A glutamate on a loop of the Rhizobiaceae DNA breaking-rejoining protein stood out at this binding site, surrounded by basic and aromatic side chains from a nanobody. All structures and outcomes here were computed from predicted interfaces, not measured.

The target: MVLVGQQATAADKTVVVKFKPGARSTTVKGSLRGYDGVTYVIGANAGQAMSILFSPKNSSCYFNVTAPGAEEALFNGSTTGNEFSANLDASGNYEAQVYLMRNAARRNETCQYSMTVEIGG

The starting nanobody: DVQLVESGGGVVQPGGSLRLSCVASGYSIGYLNIGWYRQAPGKEREKVAHITSVGFAYYADSAKGRFTISRDESKNTVYLQMNSLRPEDTAAYYCRAYLWIIGEAYWGQGTLVTVSS

Numbered sequentially along each chain, with no antibody scheme, that glutamate was the target's E71. It formed salt bridges with the binder's framework K47 and CDR3 R96. The binder's CDR2 lay across neighbouring strands, while CDR1 reached toward target D12. Each design mutated the best binder so far, called the incumbent.

## Design 1: G30R/Y98N

The binder received G30R/Y98N, and predicted binding declined steeply. In CDR1, G30 had only grazed target D12, whereas R30 pressed against target K13, a potentially repulsive pairing. In CDR3, N98 exchanged the tyrosine's packing against target E72 for a hydrogen bond.

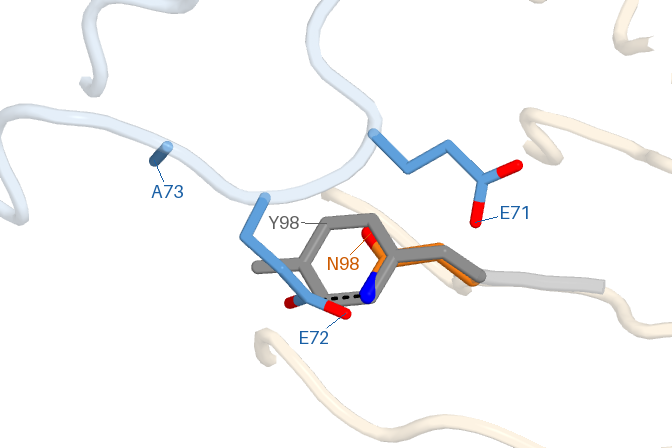
Y98N near target E71, E72 and A73, with the old side chain gray, the new one orange and target residues blue. Here and below, any dashes link polar atoms that lie close in one sampled model; the discussion ignores those that don't recur across predictions.

## Design 2: G30K/Y98R

Set against the incumbent, G30K/Y98R was far inferior in modelled binding. Positive side chains might seem natural partners for target D12 and E72, which lay beside the original residues, but the nanobody could not be placed reliably.

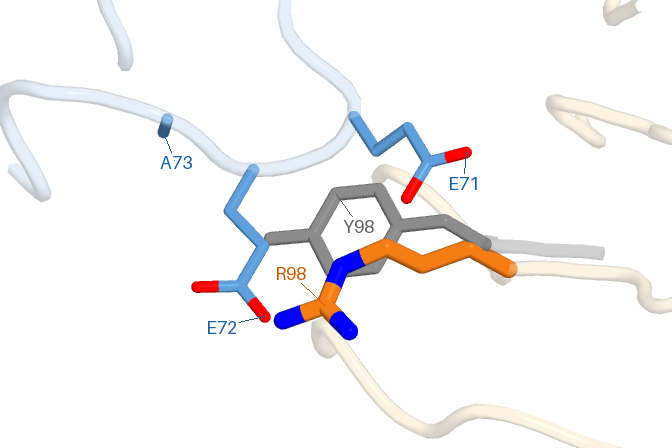
Y98R beside target E71, E72 and A73.

## Design 3: Y58Q/W100T

Y58Q/W100T sharply lowered predicted affinity. The binder's Y58, in CDR2, had rested on target P68 and G69, and its W100, in CDR3, on G37 and Q97. No dependable complex emerged, perhaps because smaller polar groups could not replace those broad rings.

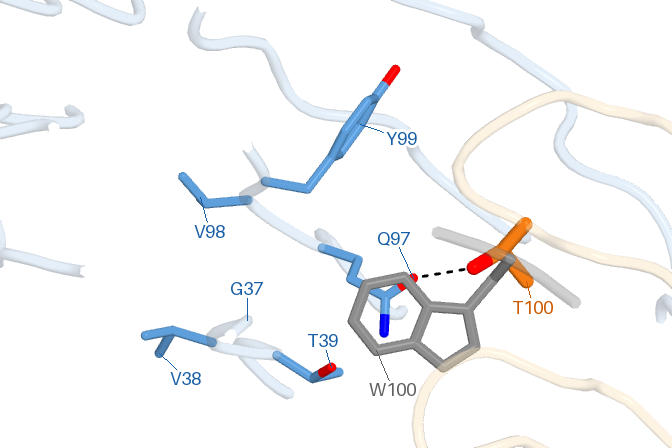
W100T with target G37, T39, Q97 and Y99.

## Design 4: V54T/Y98Q

What V54T/Y98Q produced was much weaker computed binding. Threonine introduced a hydroxyl where CDR2's V54 had fitted against target T14 and T39, and glutamine removed the ring beside target E72. The resulting arrangement was too uncertain to interpret.

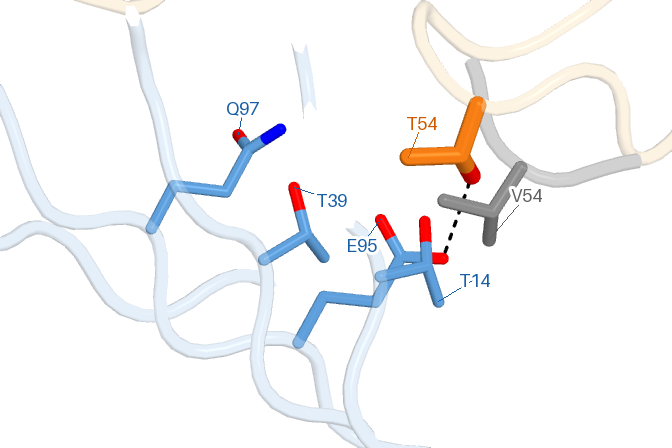
V54T among target T14, T39, E95 and Q97.

## Design 5: G35K/Y58V

Think of G35K/Y58V as a major downgrade to predicted binding. The binder's G35, in CDR1, had skimmed target E71 and may have offered little room for lysine. Valine also removed the ring covering target P68 and G69. The variant's position remained unresolved.

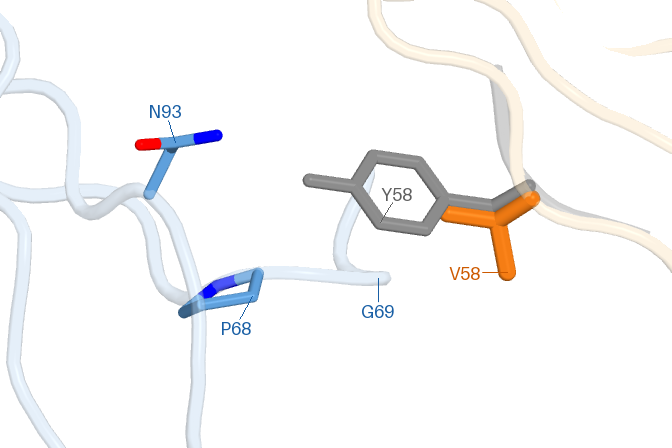
Y58V laid onto the earlier design's pose, with target P68, G69 and N93.

## Design 6: Y58N/I102P

Y58N/I102P made the nanobody bind far worse in the prediction, with no trustworthy placement. The ring over target P68 and G69 was again gone. Binder I102 had hardly met target R102, but proline there may have constrained the CDR3 backbone.

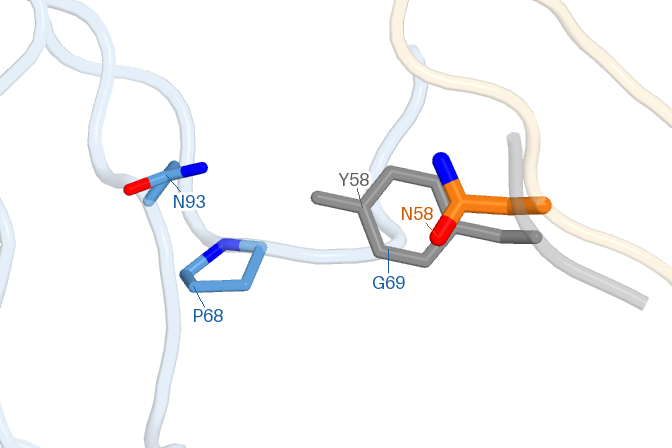
Y58N near target P68, G69 and N93.

## Design 7: S53T/Y98R

With S53T/Y98R, the computed outcome was a large decline in binding. CDR2's S53 had hydrogen-bonded to target Q97. Threonine kept a hydroxyl but added bulk, while arginine replaced the ring against target E72. Without a reliable structure, the cause stayed open.

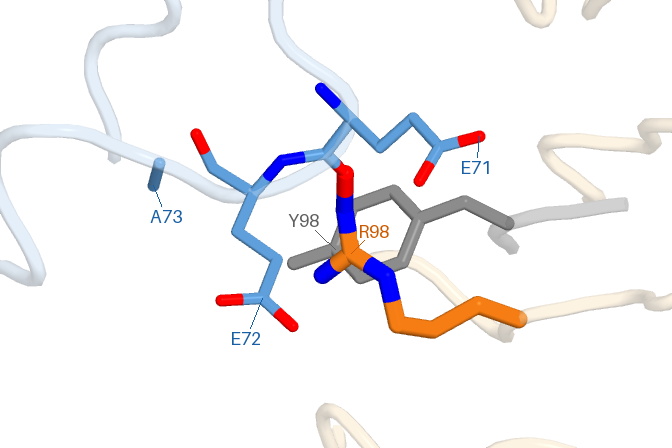
Y98R with target E71, E72 and A73.

## Design 8: Y27I/S28D

Compared with the incumbent, Y27I/S28D showed greatly inferior predicted binding. In CDR1, I27 lost the tyrosine's faint contact with target Q7. D28 put a negative charge near target D12, which serine had merely brushed, so repulsion plausibly contributed.

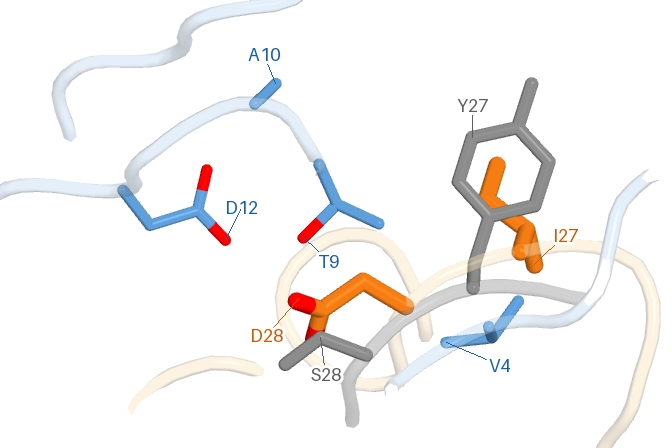
Y27I/S28D near target V4, T9, A10 and D12.

## Design 9: G30Y/I101L

G30Y/I101L cut modelled affinity substantially. Binder Y30 gained packing against target D12, but where CDR3's I101 had touched target Y35 and Y99, leucine kept only Y99. The nanobody also shifted, and its Y31 and K47 lost packing with target A10 and E71, respectively.

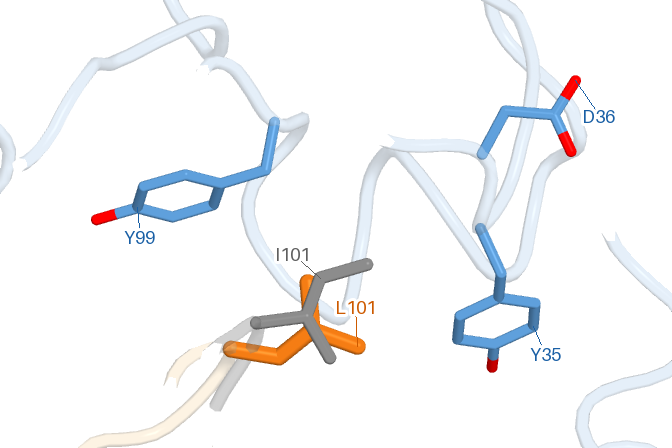
I101L beside target Y35, D36 and Y99.

## Design 10: G30R/I101T

G30R/I101T produced weaker predicted binding. Binder R30 again approached the like-charged target K13, and the smaller T101 retained target Y99 but lost Y35. Either repulsion or reduced packing could have been responsible.

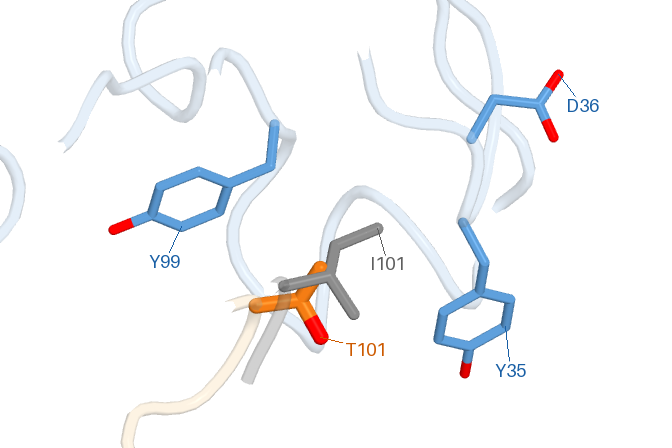
I101T beside target Y35, D36 and Y99.

## Design 11: N33H/F56N

N33H/F56N amounted to a severe downgrade in computed binding. CDR1's N33 had hydrogen-bonded to the backbone of target E71, and CDR2's F56 had leaned on target V41 and N93. Histidine may have disturbed the bond's geometry, and asparagine offered less nonpolar surface, but no clear binding mode emerged.

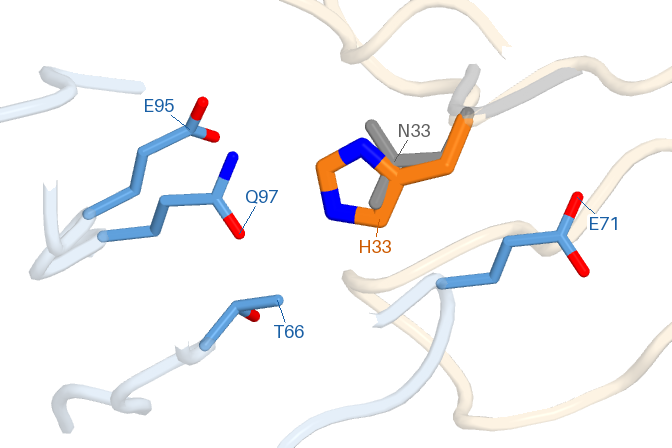
N33H among target T66, E71, E95 and Q97.

## Design 12: G26I/Y98K

G26I/Y98K left the nanobody predicted to bind much worse. In CDR1, I26 found no lasting partner where glycine had grazed target Q7. K98 kept packing against target E72 and added a salt bridge, but binder N33 lost its bond to the E71 backbone, and binder Y31 rearranged its contacts. The starting nanobody remained the incumbent.

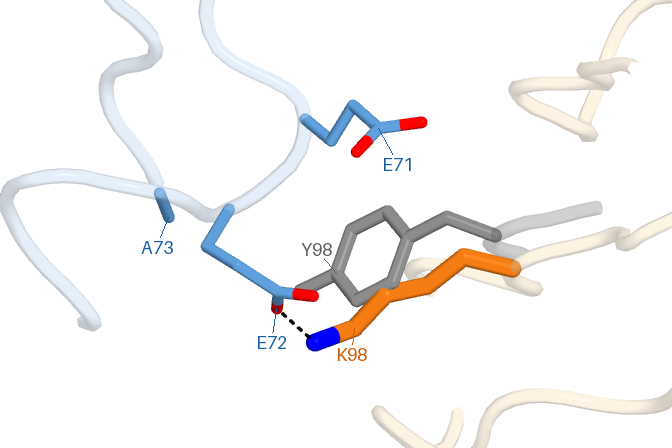
Y98K near target E71, E72 and A73.

## Design 13: Y31S/I101R

The binder received Y31S/I101R, and predicted binding improved. CDR1's Y31 had packed against target A10 and D12 and hydrogen-bonded to the backbone of A11, D12, Y35 and G37. Serine simply hydrogen-bonded to D12.

Meanwhile, binder R101 kept the packing against target Y99, bonded to the Y35 backbone and formed a salt bridge with D12. Shrinking the tyrosine may have made room for arginine, though neither mutation was tested alone. Both were carried forward.

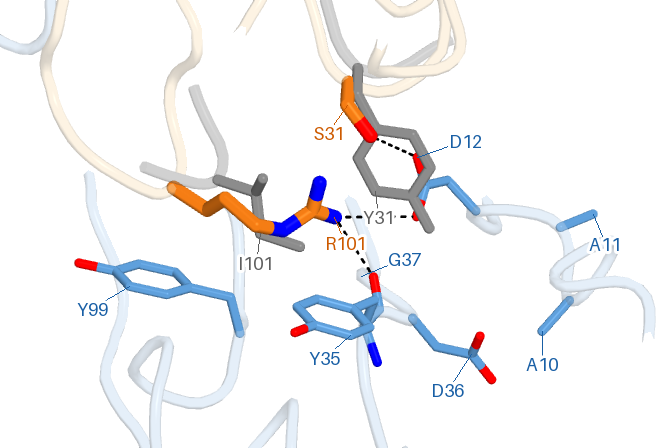
Y31S/I101R with target A10, D12, Y35, G37 and Y99.

## Design 14: T52S/I102S

Against the new incumbent, T52S/I102S was superior in modelled binding. In CDR2, S52 kept the hydrogen bond to target E95 while shedding threonine's packing, and S102 lost isoleucine's marginal contact with target R102. Binder Y98 gained a bond to the backbone of target A73, but the contacts did not clearly explain the improvement. This design became the incumbent.

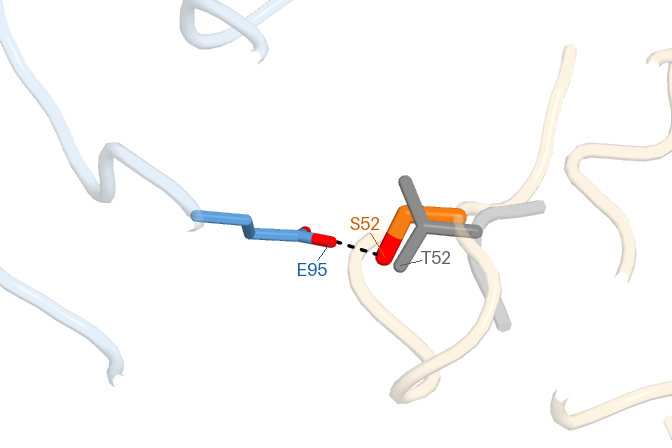
T52S beside target E95.

## Design 15: H50K/R101G

H50K/R101G drastically lowered expected affinity and left the complex ill defined. CDR2's H50 had nestled against target G69, A70 and E71 and bonded to the A70 backbone, a fit that flexible lysine might not reproduce. Glycine removed the side chain linking target D12, Y35 and Y99. The incumbent stayed.

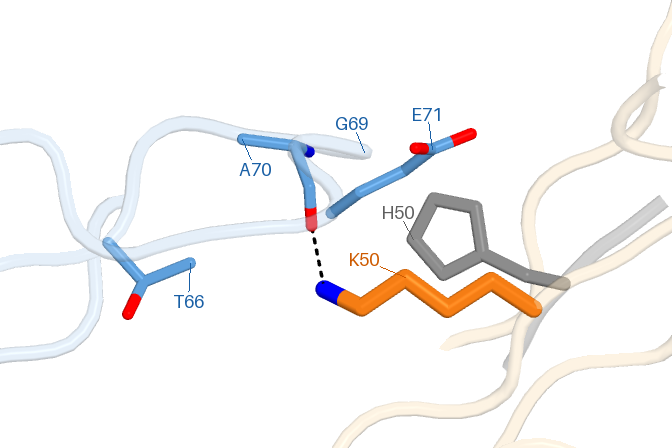
H50K among target T66, G69, A70 and E71.

## Design 16: A57P/Y98N

What A57P/Y98N produced was tighter predicted binding, and both mutations were kept. Neither alanine nor proline at CDR2 position 57 held a steady target contact. N98 only brushed target E71 and E72, giving up tyrosine's packing and its bond to A73. Elsewhere, binder W100 gained packing against target G37, and the R101 backbone bonded to target N64.

Proline may have stiffened CDR2, or asparagine may have let CDR3 settle. Y98N had also appeared in design 1, so its company evidently mattered.

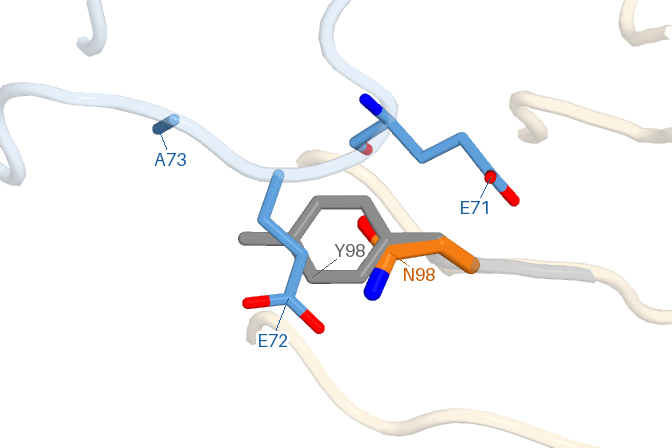
Y98N with target E71, E72 and A73.

## Design 17: F56W/W100Y

Think of F56W/W100Y as a large downgrade to computed binding. Binder W56 kept target N93 but lost V41, while Y100 kept Q97 and Y99 but lost G37. Despite some new contacts elsewhere, the salt bridge between binder R101 and target D12 also disappeared. Ring shape seemed to matter at one or both positions.

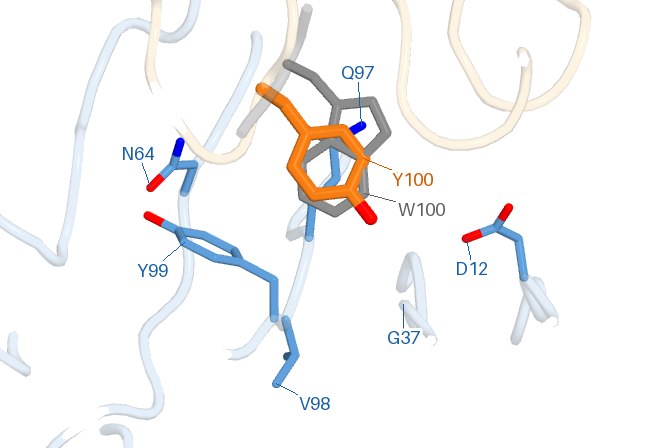
W100Y with target D12, G37, N64, Q97 and Y99.

## The resulting nanobody

Design 16 was the overall best, carrying Y31S/T52S/A57P/Y98N/I101R/I102S. It was predicted to bind far better than the start, with a confidently modelled interface.

Its sequence: DVQLVESGGGVVQPGGSLRLSCVASGYSIGSLNIGWYRQAPGKEREKVAHISSVGFPYYADSAKGRFTISRDESKNTVYLQMNSLRPEDTAAYYCRANLWRSGEAYWGQGTLVTVSS

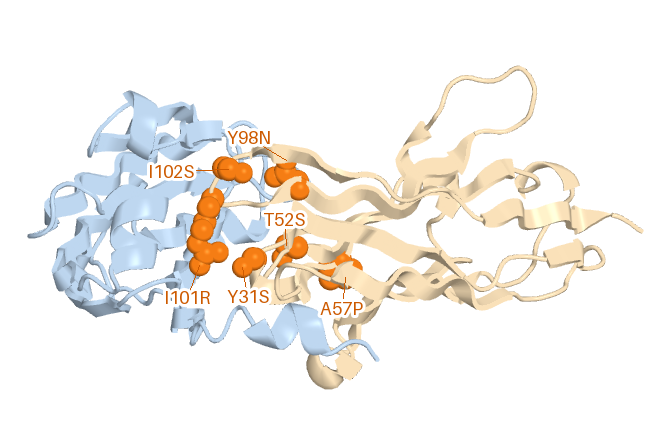
The whole final complex, with the target pale blue, the binder pale orange and side chains that differ from the start as orange spheres.

## What this target wants

The predictions favored positive charge and hydrogen bonding around the target's acidic loop. Binder K47 and R96 paired with E71, R96 also reached E72, and binder N33, Y37 and H50 bonded to the same loop. Near target D12, they favored arginine at binder position 101 together with a small serine at 31.

Across the strands and adjoining loop, the favored binder offered serine hydroxyls at 52 and 53 to target E95 and Q97, and valine at 54 to T14 and T39. Its rings supplied broad packing: F56 against target V41 and N93, Y58 against P68 and G69, and W100 against G37, Q97 and Y99. Position 98 did not need a ring in the final setting.

The predictions disfavored designs that placed like charges beside target D12 or K13, replaced the rings at binder 56, 58 or 100, or put lysine or arginine at 98, even when a salt bridge formed. Because mutations always came in pairs, these warnings apply most firmly to the combinations tried.